# Reading a Nanobody Interface with a PqqD Family Protein

The target is a PqqD family protein from an unclassified Actinomadura, or possibly one domain of that protein.

Target sequence: MTVYAPAGGVECNDLGEQMLLTTPSGKYLVLEGTAVVLWRLIDGSRTLDDLAAACGREYEGDPAQIRRDLAEVLDDWAGRGLVTAAA

The binder is a 124-residue nanobody with this starting sequence: QVQLVESGGSLVQPGGSLRLSCAASGRTLFIQVMGWFRQAPGKEREFVAAIGWASGITNYADSAKGRFTLSRDNTKNTVYLQMNSLKPDDTAVYYCAADLVIENVRSEEGYSYWGQGTQVTVSS

This is the structural model for those sequences.
């Protein structure tokens, strides 16, 4: 089972409605809205299906579309070094 | 994928107004920022304006301040660029852009998704 966790070295400052991430390379990224909710769910314990279920409780919409949106954003964040997928 | 479609580009006289729209579709749930860039013939593409999707916080290029207003309609996944007091120098192809994080909103490298562009021509 693949679970998602914050990548090593990423620092997080949770400002409530915004979240500031600092990468090991020193870049600063801001997350807002739906992305803040998602980041809080990424703690090393949740699979894509777990994340989709949690997001489905928060947002109206087609469950399959929510899962596809999650897959894309997780792939994007992994490519930026923000999250890792682990078995 | 996020797909962006611009509309509203037209021919307009100097001093006129025009509203551009950019509709996002596809995998849009996690869009964090949307922006507008423009490219005049023979020039590099330049930043015009950007808006944080959840916050509504806007950033404008100096050339746009006081004349252009960026707004969003989250229910339609659409941003609008209201352009007033248009000048011939505003003639360009206007591109909509979006990204899944907020990092460098004024640079084209900060955006992963791009529309095909809409032509704005300001001539007397």

The site spans a target strand (Lys27 to Leu31), helical surfaces (Thr34 to Leu38 and Gln65 to Arg80) and loop residues including Glu32, Tyr59 and Glu60. Numbering is sequential along each chain, with no antibody scheme applied.

All structures and outcomes here are computed, and none has been checked by experiment. Each trial changes a binder residue in the working design, the best so far, and is compared with that design.

## 1. Ile57→Ala

Ile57, in CDR2, has no consistent contact with the target. Shortening it leaves the prediction about level. Alanine makes no steady contact either, so the position probably contributes little. The working design keeps isoleucine.

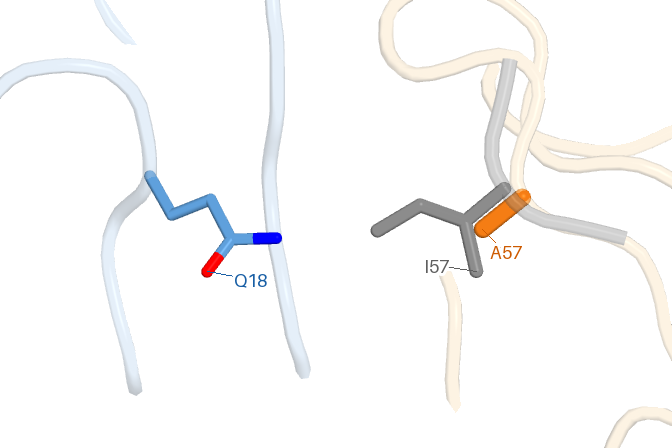
Ile57→Ala near target Gln18, with the old side chain gray, the new one orange and target residues blue. In every panel, a dashed line is a polar contact in that particular model; the text follows the consensus of the predictions, so the two can differ.

## 2. Leu29→Pro

In CDR1, Leu29 rests against target Tyr59, Ile66 and Asp69, while its backbone hydrogen-bonds to Thr34 and Asp69. The proline variant scores about the same and is not adopted. Proline only grazes target Thr34 and Asp69, which suggests that leucine's contacts add little overall.

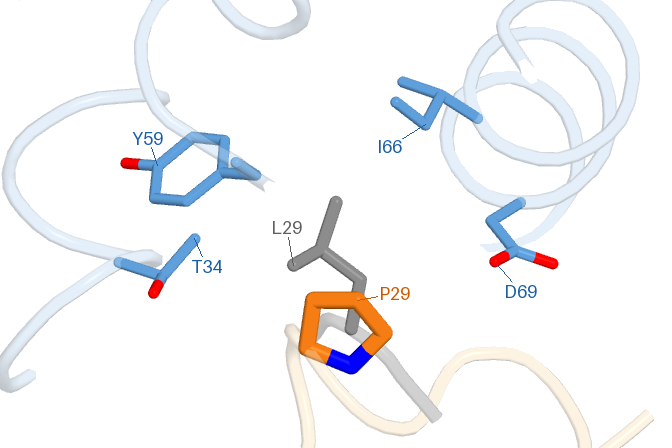
Leu29→Pro with target Thr34, Tyr59, Ile66 and Asp69.

## 3. Phe30→Leu

Phe30 of CDR1 nestles among target Thr34, Leu38, Asp69, Leu70 and Val73. With leucine, the design comes out far behind in the prediction. No reliable binding arrangement emerges, so new contacts cannot be described. The large aromatic ring probably fills this mostly nonpolar hollow in a way leucine cannot, and it stays.

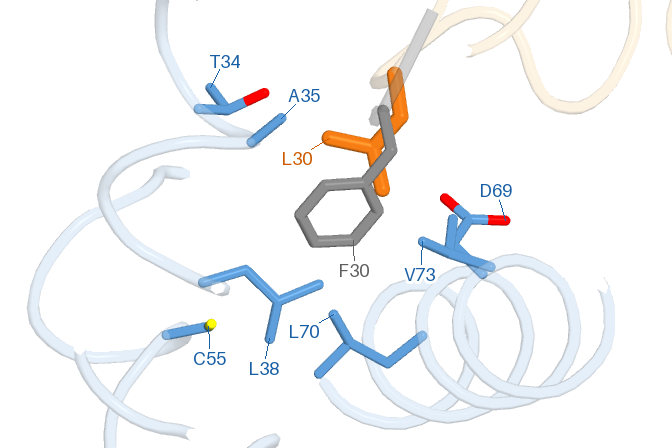
Phe30→Leu among target residues including Thr34, Leu38, Leu70 and Val73.

## 4. Ser55→Asn

Ser55, in CDR2, hydrogen-bonds to target Glu32 through both backbone and side chain. Asparagine makes the modelled interaction weaker. The side-chain bond survives, but the backbone bond goes, as do contacts from binder Gln32 to target Ala35 and binder Tyr113 to target Glu72. The larger amide may shift how the binder sits. Serine is retained.

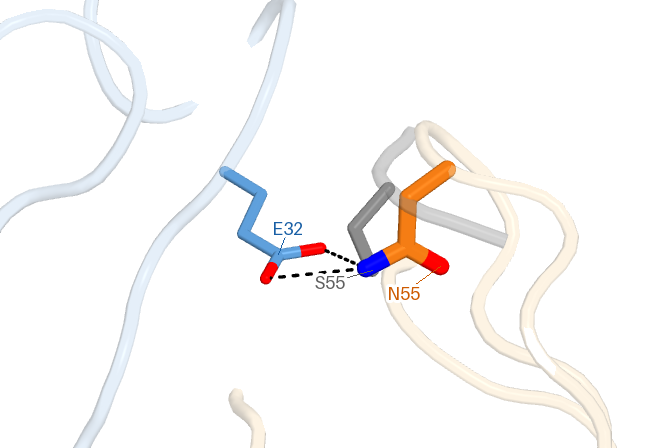
Ser55→Asn beside target Glu32.

## 5. Leu29→Arg

Leu29 offers only a hydrocarbon side chain to target Tyr59, Ile66 and Asp69. The arginine variant is predicted to bind more tightly and becomes the working design.

Arg29 still touches those residues, adding a salt bridge to target Asp69 and a hydrogen bond to the Glu60 backbone. Binder Arg27 also pairs with Asp69, and Phe30 reaches target Ala35 and Tyr59. Arginine likely suits this spot because its long stem preserves packing while its charged tip finds polar partners.

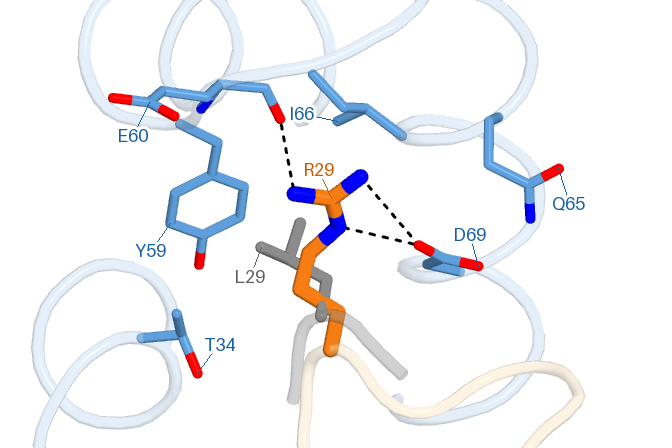
Leu29→Arg with target residues including Tyr59, Glu60, Ile66 and Asp69.

## 6. Val101→Ile

Val101, in CDR3, fits against target Leu29, Leu31 and Arg80. The isoleucine variant scores below the working design and is dropped. It gains target Trp77 but loses Leu31, suggesting that even one extra carbon alters the fit against the strand.

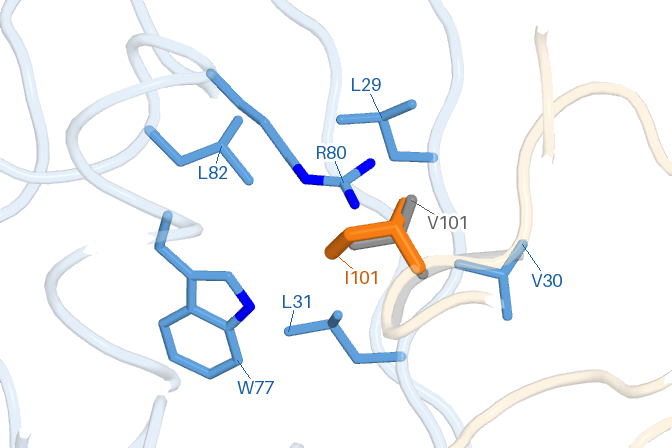
Val101→Ile with target residues including Leu29, Leu31, Trp77 and Arg80.

## 7. Ile102→Met

Ile102 of CDR3 forms a backbone-to-backbone hydrogen bond with target Val30 and leans on Val30 and Glu32. Methionine comes out behind in the prediction, so isoleucine stays. The same contacts persist, and binder Glu103 even reaches target Lys27, leaving the loss unexplained. Perhaps a branched, less flexible side chain holds the strand pairing better.

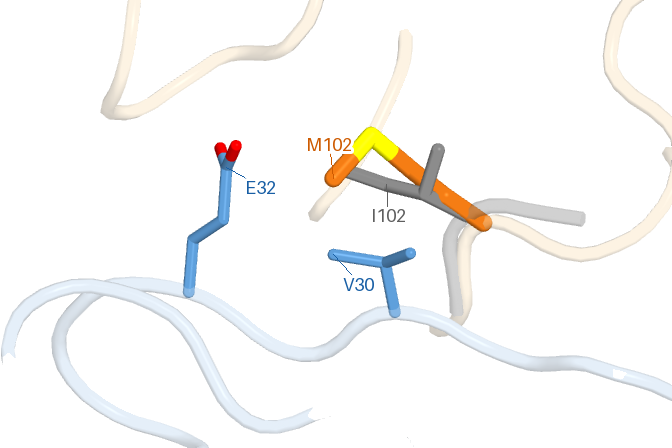
Ile102→Met beside target Val30 and Glu32.

## 8. Ile102→Glu

Here a charged residue replaces the nonpolar Ile102 beside target Val30 and Glu32. The modelled interaction gets much weaker, and the change is discarded. The backbone bond holds, but the new carboxylate lies close to that of target Glu32, and binder Arg27 loses its salt bridge to Asp69. Repulsion between like charges is a likely cause.

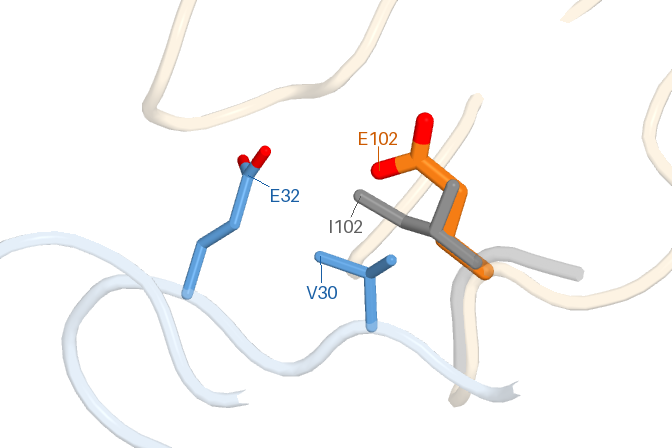
Ile102→Glu beside target Val30 and Glu32.

## 9. Leu100→Tyr

Leu100, in CDR3, lies against target Asp76. With tyrosine, the design is predicted to bind more weakly, and leucine remains. The ring additionally touches target Glu72 and Val73 and hydrogen-bonds to Glu72, while binder Arg27 loses its bridge to Asp69. The added bulk may disturb the fit, so extra contacts need not help.

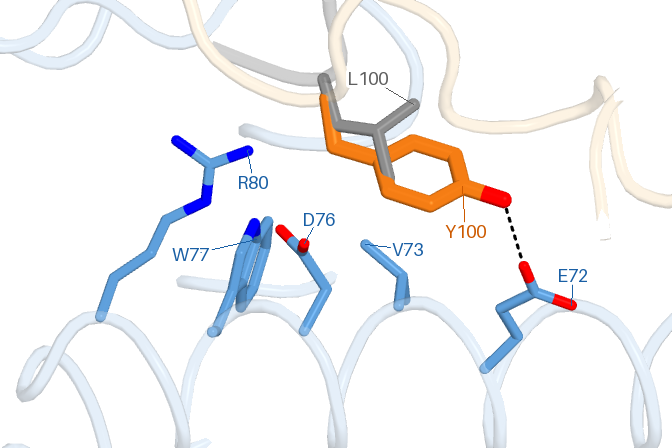
Leu100→Tyr with target residues including Glu72, Val73 and Asp76.

## 10. Gln32→Asp

Binder Gln32, in CDR1, hydrogen-bonds to the backbone of target Glu32. Aspartate scores far below the working design and is set aside. It keeps a bond to that backbone but now presses against the glutamate, and the bridge from binder Arg27 to target Asp69 disappears. A short, acidic side chain probably fits poorly beside this acidic loop.

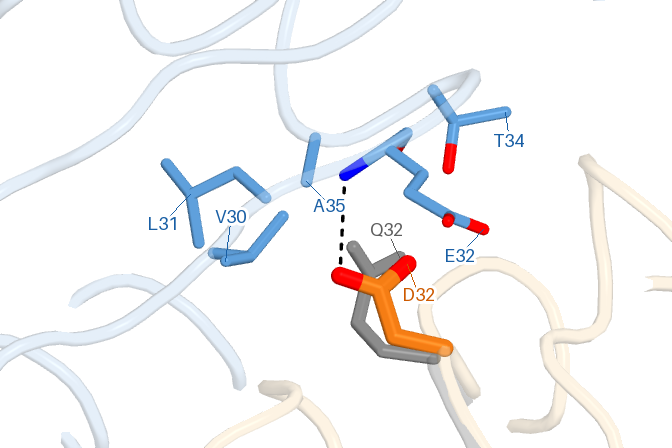
Binder Gln32→Asp with target residues including Glu32, Thr34 and Ala35.

## 11. Asp99→Ala

Asp99 of CDR3 forms a salt bridge with target Arg80. Alanine weakens the modelled interaction, so aspartate is kept. The small side chain hardly reaches Arg80, and several other contacts rearrange. Losing the charge pair is the simplest explanation, since Arg80 offers a positive partner on a largely acidic site.

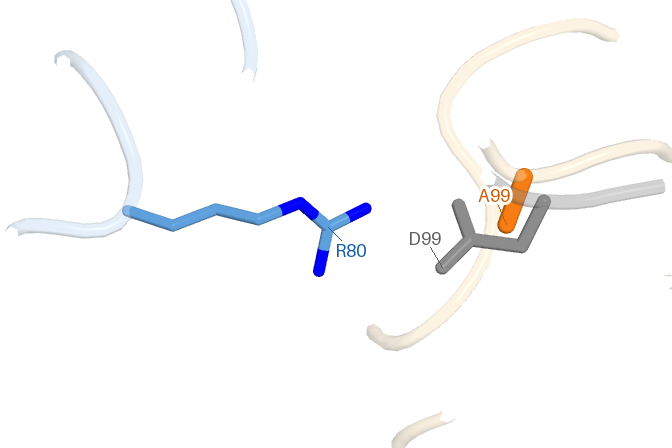
Asp99→Ala beside target Arg80.

## 12. Arg27→Thr

Binder Arg27, in CDR1, forms salt bridges with target Asp69 and Glu72 but also lies against the like-charged Arg68. Threonine comes out ahead in the prediction and is carried forward.

Thr27 touches target Asp69 and hydrogen-bonds to Glu72, with no positive charge near Arg68. Elsewhere, binder Tyr113 gains a bond to target Asp76 and Ser55 loses its bonds to Glu32. Relief of repulsion may outweigh the lost salt bridges, especially as binder Arg29 already pairs with Asp69.

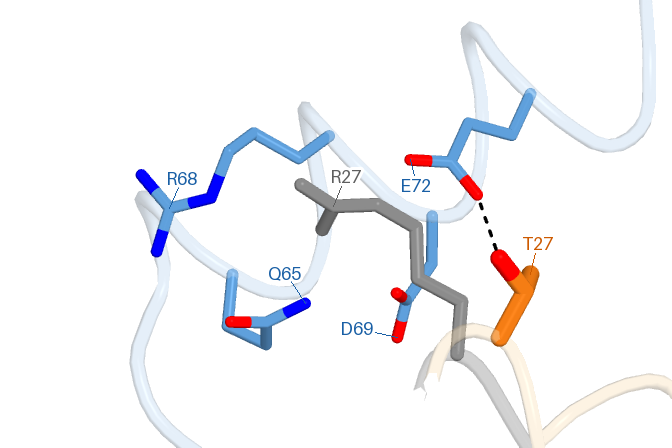
Arg27→Thr with target Gln65, Arg68, Asp69 and Glu72.

## 13. Val101→Pro

Val101 now contacts target Leu31 and Arg80. The proline variant is predicted to bind more weakly, and valine stays. Proline touches target Leu29 and Arg80 but, like isoleucine, gives up Leu31. That shared loss suggests valine's shape suits this patch, though proline also constrains the backbone.

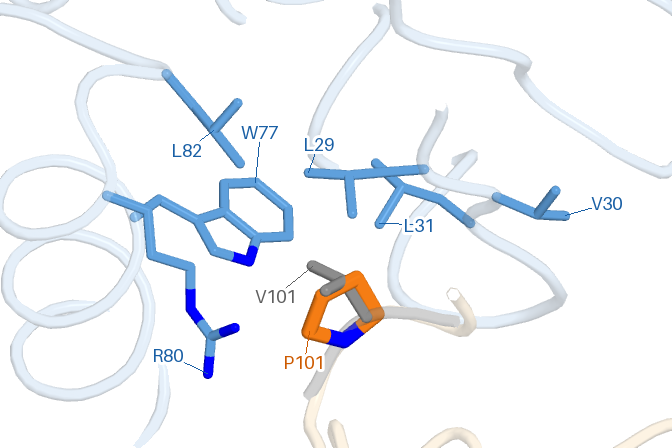
Val101→Pro with target residues including Leu29, Leu31 and Arg80.

## 14. Gly52→Arg

Gly52, in CDR2, has no side chain and no lasting target contact. With arginine, the modelled interaction gets stronger, and this becomes the working design. Arg52 forms a salt bridge with target Glu32, and binder Ser55 regains its hydrogen bonds to that residue. The gain probably comes from giving the glutamate a positive partner from a previously unused position.

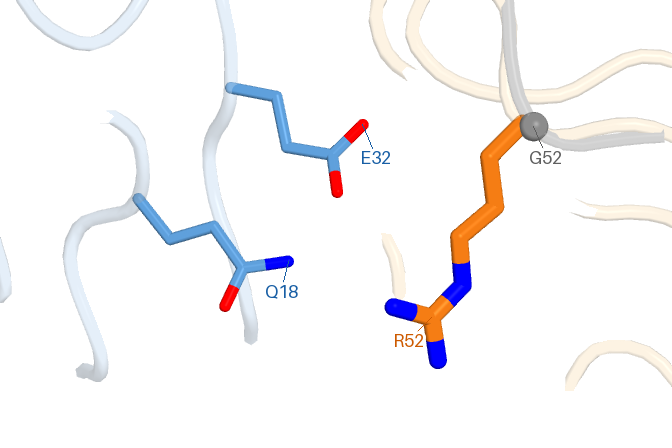
Gly52→Arg with target Gln18 and Glu32.

## 15. Gln32→Tyr

Binder Gln32 still holds the backbone of target Glu32. Tyrosine comes out far behind in the prediction and is not kept.

It hydrogen-bonds to target Thr34 and the Ala35 backbone instead. Meanwhile, binder Arg29 loses its backbone bond to Thr34, and Phe30 loses touch with Thr34 and Ala35. The ring appears to crowd its neighbors away from the helix. Together with the aspartate result, this suggests a need for glutamine's slim, neutral side chain.

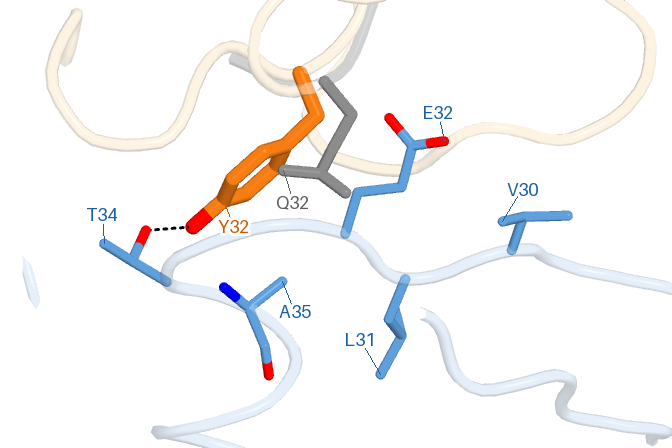
Binder Gln32→Tyr with target residues including Glu32, Thr34 and Ala35.

## 16. Ser112→Met

Ser112, in CDR3, hydrogen-bonds to target Arg80. Methionine makes no clear difference to the prediction, so serine remains. It lies along Arg80 instead of bonding to it, suggesting that the two contacts are comparable or that neither matters much.

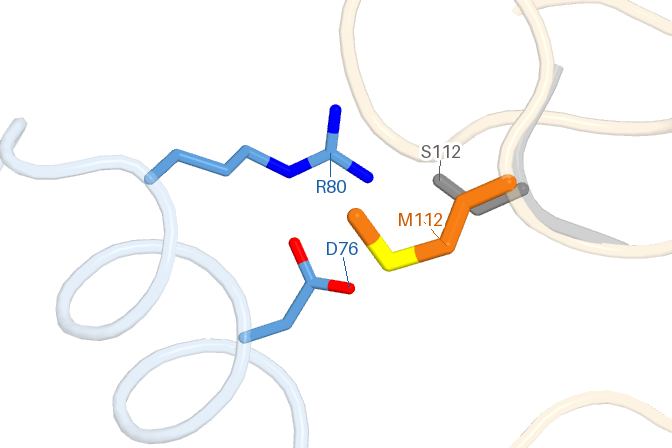
Ser112→Met with target Asp76 and Arg80.

## 17. Ser55→Thr

Ser55 is once more hydrogen-bonded to target Glu32. The threonine variant scores about level and is not adopted. It only brushes the glutamate, so serine's bonds seem dispensable, perhaps because binder Arg52 now engages that residue.

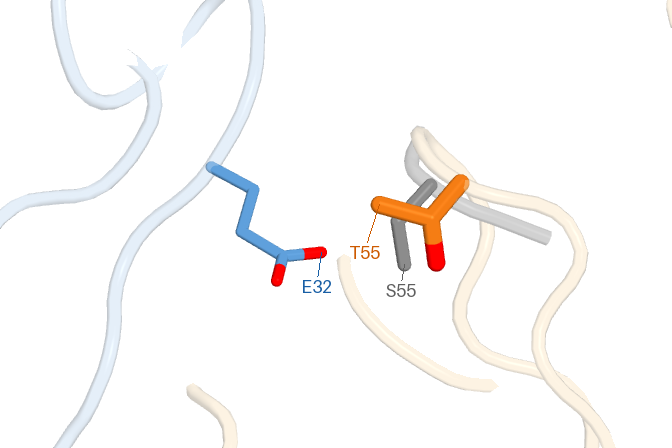
Ser55→Thr beside target Glu32.

## 18. Ala54→Val

Ala54 of CDR2 touches target Glu32. With valine, predicted binding is essentially unchanged, and alanine stays. Valine also reaches target Gly33, so there seems to be room here but little reward for filling it.

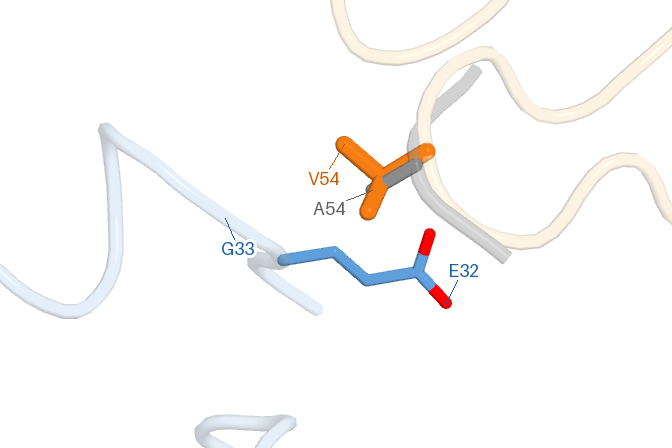
Ala54→Val with target Glu32 and Gly33.

## 19. Ser55→Ala

This change removes the hydroxyl that Ser55 presents to target Glu32. The modelled interaction is about as strong as before, and the working design stands. Alanine scarcely meets the glutamate, again implying that these bonds are optional. Asparagine's earlier penalty may therefore reflect its bulk, although it was tried before Arg52 was present.

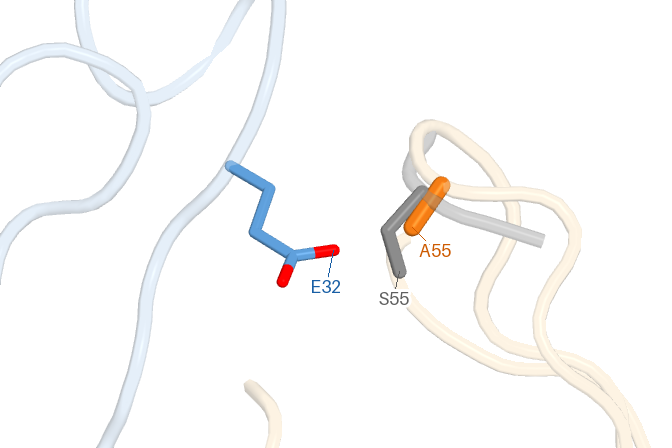
Ser55→Ala beside target Glu32.

## The final design

The best design combines Arg27→Thr + Leu29→Arg + Gly52→Arg. It comes out far ahead of the starting nanobody in the prediction, and its interface is modelled with confidence.

Final sequence: QVQLVESGGSLVQPGGSLRLSCAASGTTRFIQVMGWFRQAPGKEREFVAAIRWASGITNYADSAKGRFTLSRDNTKNTVYLQMNSLKPDDTAVYYCAADLVIENVRSEEGYSYWGQGTQVTVSS

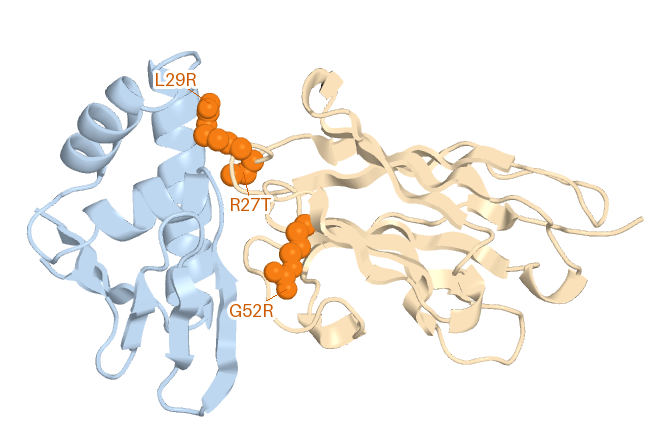
The final complex, with the target pale blue, the binder pale orange and side chains that differ from the start as orange spheres.

## What this target wants from a binder

The predictions favor a closely fitted core. Binder Phe30 supplies an aromatic ring to the hollow by target Leu38, Leu70 and Val73, and Gln32 offers a neutral amide to the backbone of target Glu32. In CDR3, branched nonpolar side chains fare best among those tried: Leu100 against target Asp76, Val101 against Leu31 and Ile102 along Val30.

Around this core, the predictions favor matched charges: binder Arg29 with target Asp69, Arg52 with Glu32, and Asp99 with Arg80. At binder position 27, near target Arg68, small, neutral threonine does better than arginine. Binder positions 54, 57 and 112 tolerate the changes tried, and 55 accepts small residues.

The changes to avoid, by these predictions, are acidic side chains near target Glu32, shrinking binder Phe30, removing the charge of Asp99, reshaping Val101 or Ile102, and adding bulky rings at binder positions 32 or 100.